Antibody Fv variants against a bacterial SUI1 domain-containing protein

The target is a bacterial SUI1 domain-containing protein: MSKGDIIYSSDGSGKNIAKKKKKASYADIVPSETTLKLRIEKKGRGGKSVTVVFELPENPEYFKKLSKSLKSLCGTGGSFKDNQIEIQGDQREKIRPHLEKLGFIVKG

The starting antibody Fv, with its heavy and light chains each numbered sequentially, is: VH: EVQLVESGGGLVQPGGSLRLSCAASGFTFSKYDMNWVRQAPGKGLEWVSWIEALMAFAYYADSVKGRFTISRDNAKNSLSLQMNSLRDEDTAVYYCARLPARGEPSKSDVWGQGTTVTVSS VL: DIQMTQSPSSVSASVGDRVTITCRASQGIYNKLAWYQQKPGKAPKFLIYAADKLHSGVPSRFSGSGSGTDFTLTISSLQPEDFATYYCLQYDRYPNTFGGGTKVEIK

Modelled complex:
């Protein structure tokens, strides 16, 4: 089998040293060349605030990692979904300085 | 008293490896981003690497990228720099440091006394 | 990468002189500039952050100014303990970069 058919398993089902595994390749994130946007959304009947980081470049591995970092920073729940990061509450005062520390340009 | 103490420097041949360590005390290490900075003999300061307190991210100077790896163990209050494929130009005193950061400037700046790495044939 | 051009590379001065050191960034860095003092055989000592804010315990004869690309460190009346090498650091983006240093020598 040699026709550029690339199938990977990262769960350990295929421990093949001789054959490489491939994943979709995304551009590296260069924070100083990247603008991230923040907004507040109100969700549910109680109008609970959610901080959304959006217009993310396509790199799911990077932004899943950033999502975990932001949840830890804020001490609250959140998710990475539909190429956006959501953090429970209005967390802009914690999130903006942190993103700027990482080197991003932040609008919102 | 706030302290950073580097160790692990020494003499090594080109192409060799060394691991530097930095022991931190007197502050809550896990709350602070950490840096390595180096200074070649008779030369100025050069920023080498940075690692986030949350351990999600690290950055490197282009001159060391792919050869050096920064890491930290927050449970042991230690910072490390694994240096591979060493070159003559890596000869320097290496400092472990807390530096100012964009967004939330550090209220204090802390440097170790440095450890010397000599890369020579 | 942001190049930091520091000048002069050295200055000879007497106690009591006003000494001015400059740094120029190759791109705008807002006010994300720090100044350090280093004496031979010692680690650098933090002087100024955010271009113009003195670190705790730094004598008031030290001052910083500037924003964007042009920054200045001034020692209003040089003291014997101020003979050292001074460095600027930009921390606006990674890689962080130091200026080349300015050695302040006794005349």
């Amino acid at each position: 089998m040699s026709k550029g058919d690339i199938i990977y398993s990262s769960d350990g089902s295929g421990k093949n040293i001789a054959k490489k595994k491939k994943k979709a390749s995304y551009a590296d994130i260069v924070p100083s060349e990247t603008t991230l946007k923040l907004r507040i959304e109100k969700k549910g009947r109680g109008g609970k605030s959610v901080t959304v980081v959006f217009e993310l470049p396509e790199n799911p591995e990077y932004f899943k990692k950033l999502s975990k970092s932001l949840k830890s920073l804020c001490g609250t729940g959140g998710s990475f979904k539909d190429n956006q990061i959501e953090i429970q509450g209005d967390q802009r005062e914690k999130i903006r300085p942190h993103l700027e520390k990482l080197g991003f340009i932040v609008k919102g | 008293e706030v302290q950073l103490v580097e160790s692990g420097g020494g003499l090594v041949q080109p192409g060799g490896s060394l691991r530097l360590s930095c022991a931190a005390s007197g502050f809550t290490f896990s709350k602070y981003d950490m840096n390595w900075v180096r200074q070649a003999p008779g030369k100025g300061l050069e920023w080498v690497s940075w690692i986030e307190a949350l351990m999600a991210f690290a950055y490197y100077a282009d001159s060391v990228k792919g050869r050096f790896t920064i890491s930290r163990d927050n449970a042991k209050n230690s910072l490390s720099l694994q240096m591979n494929s060493l070159r003559d130009e890596d000869t320097a005193v290496y400092y472990c440091a807390r530096l100012p950061a964009r967004g939330e400037p550090s209220k204090s700046d802390v440097w170790g006394q440095g450890t010397t790495v000599t890369v020579s044939s | 990468d942001i190049q930091m051009t520091q000048s002069p590379s050295s200055v000879s001065a007497s106690v009591g002189d006003r000494v001015t050191i400059t740094c120029r960034a190759s791109q705008g860095i807002y006010n994300k500039l720090a100044w350090y003092q280093q004496k031979p055989g010692k680690a650098p000592k933090f002087l100024i952050y955010a271009a113009d804010k003195l670190h705790s315990g730094v004598p008031s004869r030290f001052s910083g100014s500037g924003s964007g690309t042009d920054f200045t460190l001034t020692i209003s009346s040089l003291q014997p303990e101020d003979f050292a090498t001074y460095y600027c650091l930009q921390y606006d983006r990674y890689p962080n970069t130091f200026g080349g240093g300015t050695k302040v020598e006794i005349k």

Every structure and outcome here comes from computing models of the complex and comparing them, and none is measured.

Heavy Trp50Asp with heavy Arg102Lys is probably a worse binder than the start, according to the prediction. Neither this design nor the starting one can be placed reliably on the target, so contacts cannot explain the difference. The starting design remains the template, the best design so far and the one on which new substitutions are made.

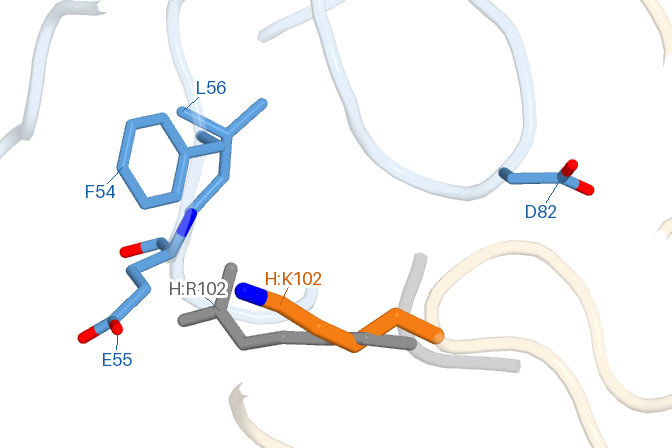
Heavy Arg102Lys is shown with the old binder laid onto the new pose, the old side chain in gray, the new one in orange and target Phe54, Glu55, Leu56 and Asp82 in blue. Here and below, any dashes link polar atoms that lie close in one sampled model; the discussion ignores those that don't recur across predictions.

Heavy Leu54Phe seems to hurt predicted binding. The substitution trades a branched aliphatic side chain in CDR-H2 for a larger aromatic one, but the complex is too uncertain to say what either touches. The template keeps its leucine.

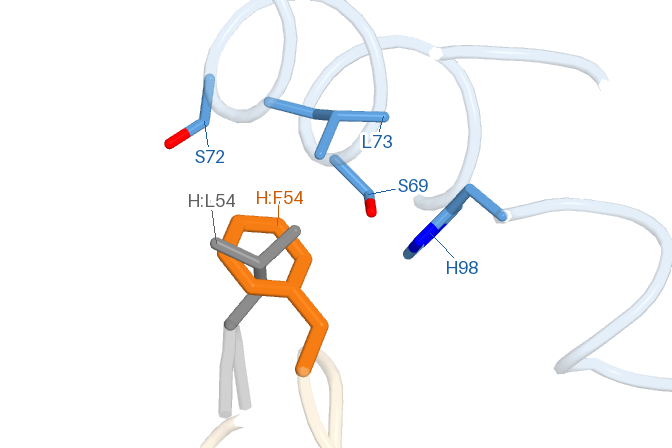
Heavy Leu54Phe is shown with target Ser69, Ser72, Leu73 and His98.

By the model's reckoning, the design with heavy Glu52Gln and heavy Phe57Leu is a weaker binder than the template. CDR-H2 gives up a negative charge and an aromatic ring together. There is still no dependable pose to interpret, and neither substitution is kept.

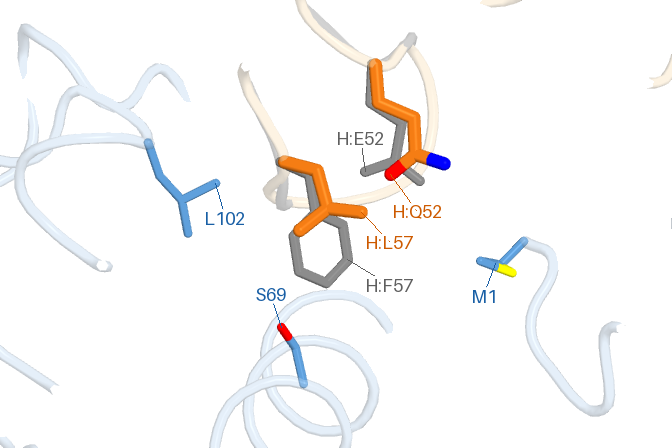
Heavy Phe57Leu and Glu52Gln are shown with target Met1, Ser69 and Leu102, the old binder laid onto the new pose.

Were the binder to take on light Tyr94Trp, the predicted result would be a large improvement in binding. The complex now has a well-defined pose, in which this CDR-L3 tryptophan makes a hydrogen bond to the backbone of target Lys101. The indole NH may reach a backbone carbonyl with a geometry that the tyrosine hydroxyl cannot match. This design becomes the template.

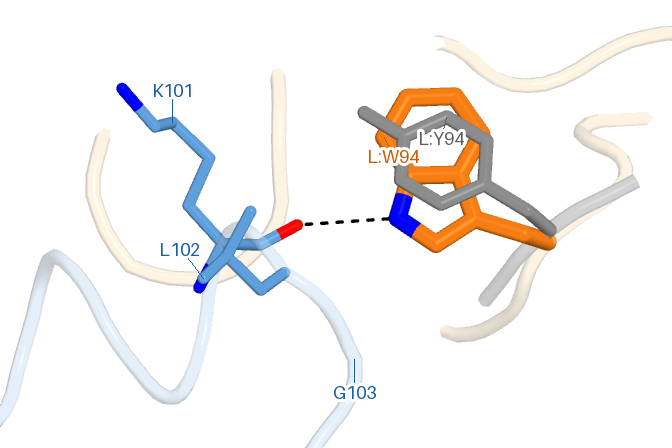
Light Tyr94Trp is shown with target Lys101, Leu102 and Gly103.

Heavy Gly103Ile with heavy Glu104Trp is predicted to be a far worse binder. In the template's CDR-H3, the glycine only grazes target Pro97 and Glu100, while the glutamate lies against target Lys101 and forms a salt bridge with it. With two bulky hydrophobic residues in their place, the pose becomes uncertain. Lost charge, crowding or both could be responsible, and the template stands.

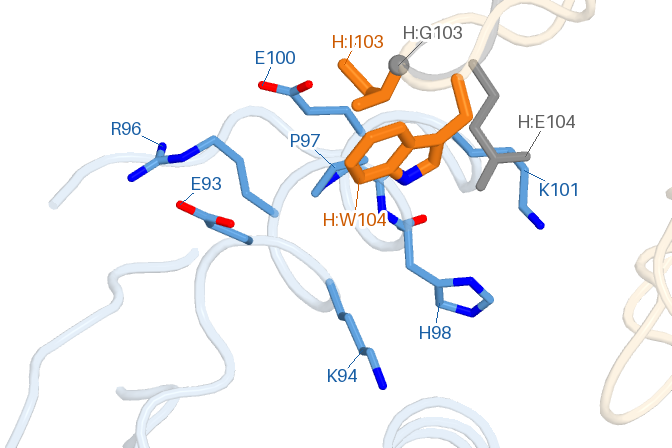
Heavy Gly103Ile and Glu104Trp are laid onto the template's pose, with target residues including Pro97, Glu100 and Lys101.

Heavy Tyr59Phe seems to hurt binding in the model. The CDR-H2 tyrosine rests against target Leu102 and hydrogen-bonds to its backbone, whereas the phenylalanine contacts target Ser10 instead. The two side chains differ only by a hydroxyl, which suggests that this group helps hold the ring at its site. The tyrosine stays.

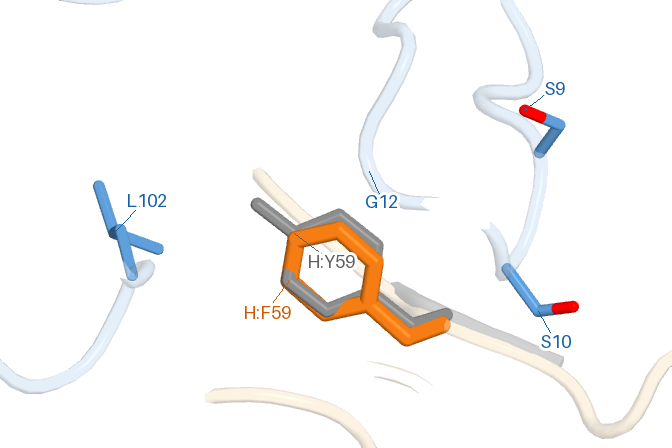
Heavy Tyr59Phe is shown with target Ser9, Ser10, Gly12 and Leu102, the old binder laid onto the new pose.

The model rates the heavy Gly103Phe design a much weaker binder than the template. The ring lies against target Pro97, Glu100 and Lys101, making more contact than glycine does, but the pose shifts. Heavy Asp33 loses its packing against target Lys101, heavy Arg102 its backbone hydrogen bond to that lysine, and heavy Glu52 its hydrogen bond to target His98. New contacts from heavy Met55 to target Lys65 and Ser69 apparently do not compensate, and the glycine is retained.

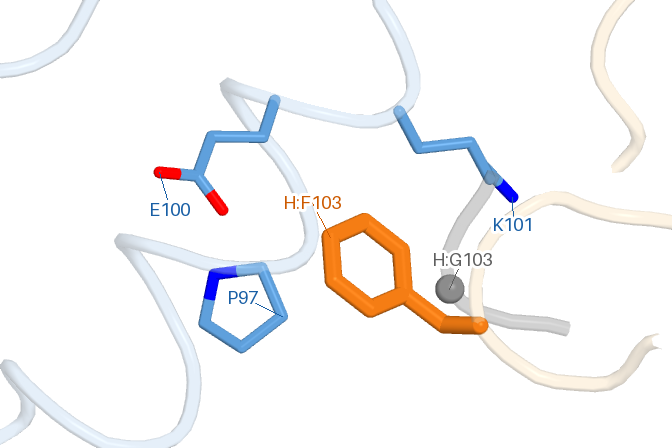
Heavy Gly103Phe is shown with target Pro97, Glu100 and Lys101, the old binder laid onto the new pose.

Taking on heavy Glu52Gln alone would bring a large loss of predicted binding. The template's glutamate hydrogen-bonds to target Ser69 and His98 and sits against the histidine, while the glutamine design has no reliable pose. Glutamine is almost the same size and can also form hydrogen bonds, so the negative charge is probably what matters. The template is unchanged.

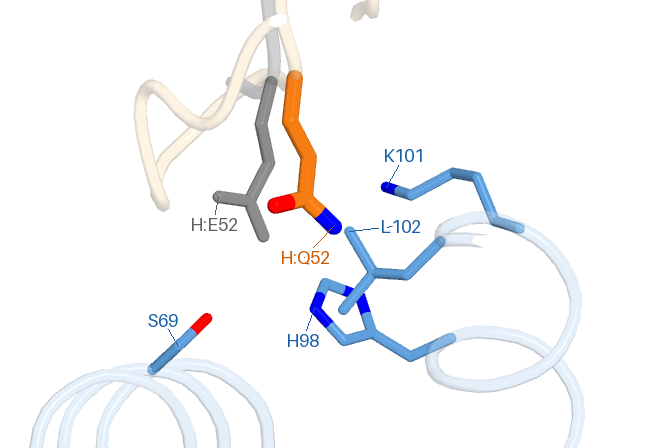
Heavy Glu52Gln is laid onto the template's pose, with target Ser69, His98, Lys101 and Leu102.

Heavy Glu104Pro is probably a worse binder, as modelled. Proline contacts target Pro97 but cannot replace the salt bridge to target Lys101. The pose also shifts, and heavy Arg102 loses its hydrogen bonds to the backbone of target Lys101 and Phe104. Both the missing charge and proline's restricted backbone may contribute, and the glutamate stays.

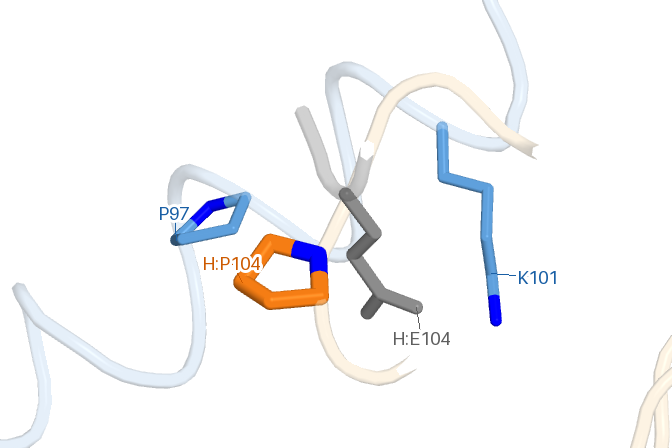
Heavy Glu104Pro is shown with target Pro97 and Lys101.

Heavy Asp33Asn together with light Arg93Gln seems to hurt predicted binding severely. In the template, the CDR-H1 aspartate lies against target Lys101 and forms a salt bridge with it, and the CDR-L3 arginine rests on target Ser32. With both charges removed, the model cannot settle on a pose. The lost salt bridge is a plausible cause, but this design does not separate the two substitutions, and both are dropped.

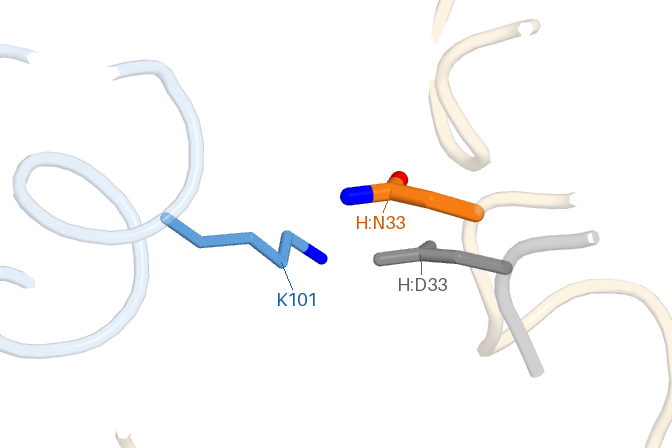
Heavy Asp33Asn is laid onto the template's pose, with target Lys101.

By the model's reckoning, the heavy Asp33Leu design is a far weaker binder than the template. Leucine has roughly the branched shape of aspartate but offers no charge to target Lys101, and the pose again becomes unreliable. Because this substitution is made alone, it is firmer evidence that the lysine needs an acidic partner here. The aspartate is retained.

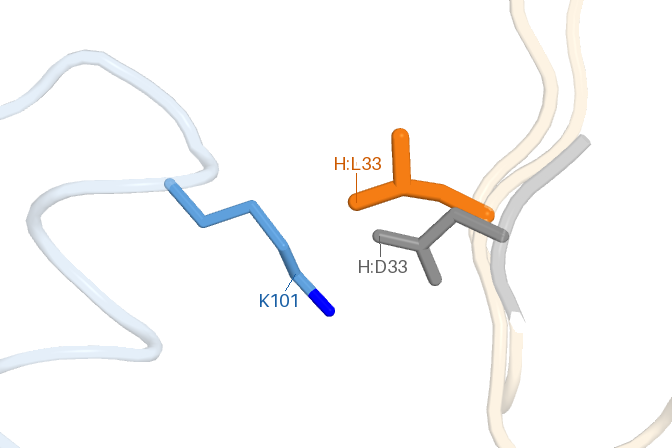
Heavy Asp33Leu is laid onto the template's pose, with target Lys101.

Were the binder to take on heavy Phe57Pro and heavy Tyr59Leu, the expected result would be a large loss of binding. The template's phenylalanine nestles among target Tyr62, Lys65, Leu66 and Leu102, and its tyrosine both touches that last leucine and bonds to its backbone. Without the two rings there is no trustworthy pose. The pair probably removes hydrophobic packing, and proline may also distort CDR-H2. Neither substitution is carried forward.

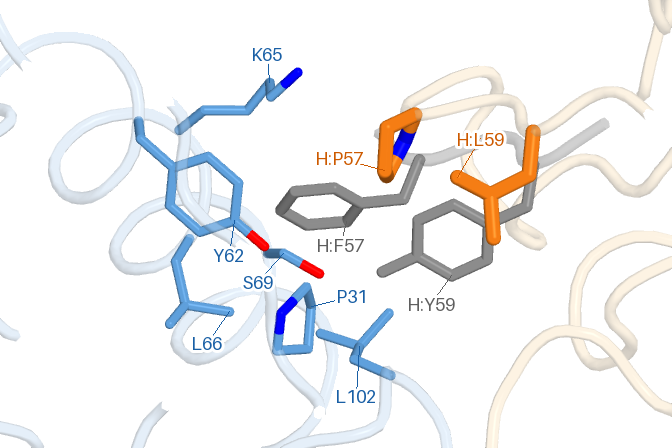
Heavy Phe57Pro and Tyr59Leu are laid onto the template's pose, with target residues including Tyr62, Lys65, Leu66 and Leu102.

Heavy Gly103Tyr is likely a far worse binder, going by the prediction. Where glycine only brushes target Pro97 and Glu100, tyrosine presses against both and hydrogen-bonds to the glutamate, while heavy Met55 gains contact with target Lys65, Lys68 and Ser69. However, heavy Glu52 loses its hydrogen bond to target His98, and heavy Tyr59 loses its hold on target Leu102. As with phenylalanine, bulk here appears to gain local contacts at the expense of more valuable ones elsewhere. The glycine stays.

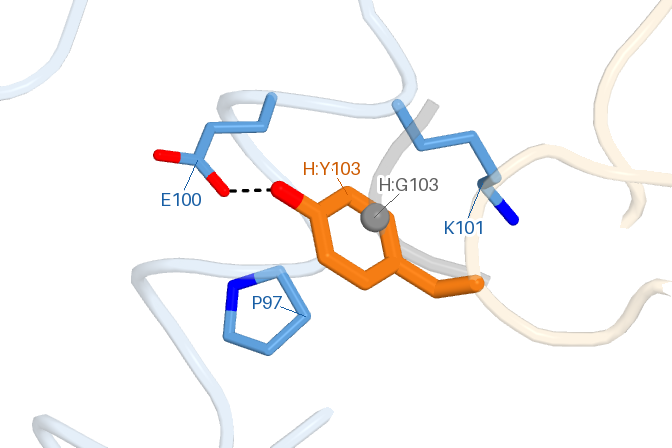
Heavy Gly103Tyr is shown with target Pro97, Glu100 and Lys101.

Heavy Glu52Asp together with heavy Ala53Glu seems to help binding in the model. The shorter aspartate gives up the hydrogen bonds to target Ser69 and His98 and only skims the histidine. Next door, where alanine has no steady contact, the new glutamate forms a salt bridge with target Lys101. Heavy Arg102 also gains a hydrogen bond to the backbone of target Gly103. The added salt bridge may outweigh the lost bonds while heavy position 52 keeps its charge, though neither substitution is tested alone. Both enter the template.

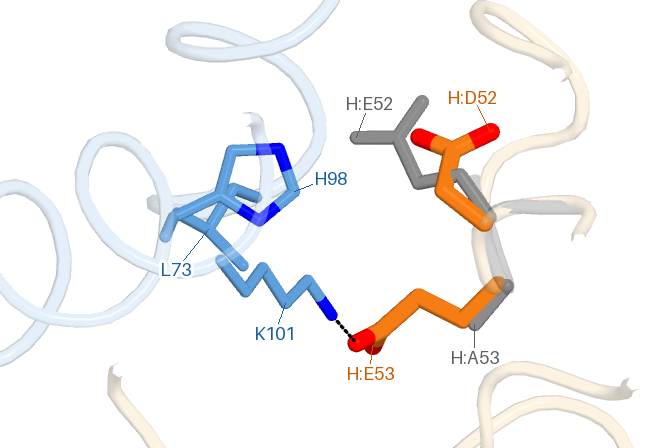
Heavy Glu52Asp and Ala53Glu are shown with target Leu73, His98 and Lys101, the old binder laid onto the new pose.

The model rates heavy Leu54Phe, made on this template, a stronger binder. Leucine contacts target Ser69 and Leu73, and the broader ring keeps both while also reaching target Ser72 and His98. Heavy Ala56 gains contact with target Lys65 as well. The same substitution does worse in the starting design, so its value probably depends on the intervening substitutions positioning the loop against these helices. This design becomes the template.

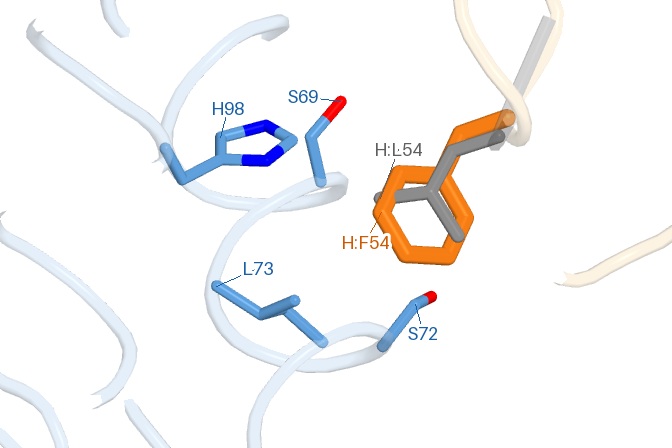
Heavy Leu54Phe is shown with target Ser69, Ser72, Leu73 and His98.

Taking on heavy Phe54His would cause a large loss of predicted binding. Histidine still meets target Ser72 and Leu73 but loses target Ser69 and His98, while heavy Trp50 gains contact with target Lys101. A smaller, more polar ring seems to cover this patch less well, and the phenylalanine stays.

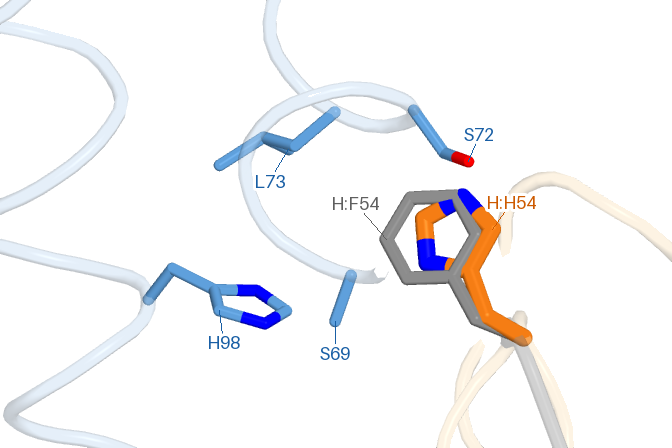
Heavy Phe54His is shown with target Ser69, Ser72, Leu73 and His98.

Heavy Met55Gly with light Arg93Leu is probably a better binder, as modelled. Neither methionine nor glycine at heavy position 55 makes steady contact with the target, and the leucine touches target Ser32 more lightly than the arginine does. Heavy Trp50 gains contact with target Lys101, but it also does so in the unfavorable heavy Phe54His design, so the contacts do not explain the improvement. Both substitutions are kept.

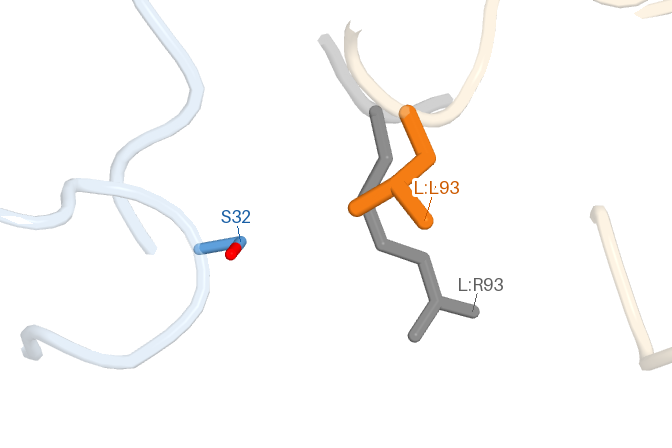
Light Arg93Leu is shown with target Ser32.

The best design overall carries light Tyr94Trp and Arg93Leu with heavy Glu52Asp, Ala53Glu, Leu54Phe and Met55Gly. It has a confidently modelled interface and is predicted to bind far better than the start.

Its sequence is: VH: EVQLVESGGGLVQPGGSLRLSCAASGFTFSKYDMNWVRQAPGKGLEWVSWIDEFGAFAYYADSVKGRFTISRDNAKNSLSLQMNSLRDEDTAVYYCARLPARGEPSKSDVWGQGTTVTVSS VL: DIQMTQSPSSVSASVGDRVTITCRASQGIYNKLAWYQQKPGKAPKFLIYAADKLHSGVPSRFSGSGSGTDFTLTISSLQPEDFATYYCLQYDLWPNTFGGGTKVEIK

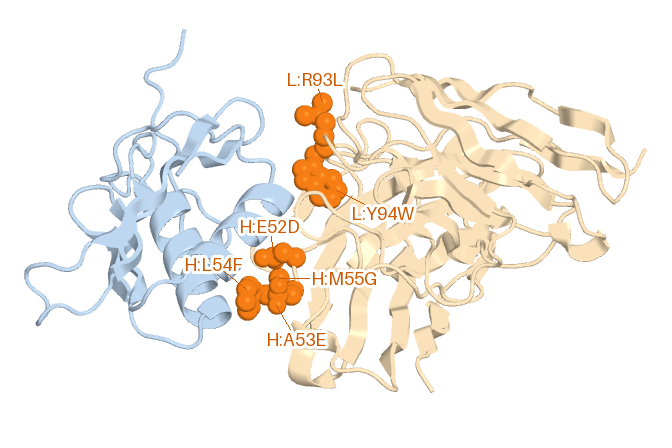
The whole final complex is shown with the target in pale blue, the binder in pale orange and the side chains that differ from the start as orange spheres.

Against this target, the predictions favor a binder organized around target Lys101. Acidic side chains at heavy positions 33, 53 and 104 form salt bridges with it, heavy Trp50 lies against it, and light Trp94 hydrogen-bonds to its backbone. That light-chain tryptophan is the only single substitution to give a large predicted gain. Heavy Arg102 adds hydrogen bonds to the target backbone at Glu100, Lys101, Gly103 and Phe104.

The predictions also favor aromatic side chains where CDR-H2 meets the target's helices. Once the pose is established, phenylalanine suits heavy position 54, covering target Ser69, Ser72, Leu73 and His98. Heavy Phe57 sits among target Tyr62, Lys65, Leu66 and Leu102, although it is never substituted alone, and the backbone of neighboring heavy Ala56 bonds to target Lys65. Heavy position 59 does best as tyrosine, whose hydroxyl can reach the backbone of target Leu102.

The changes the predictions disfavor are removing the negative charge at heavy position 33, 52 or 104, placing histidine at heavy position 54, and replacing heavy Gly103 with a bulky residue. A larger side chain can add contacts of its own and still lower predicted binding, so each substitution is best judged by what happens across the whole interface.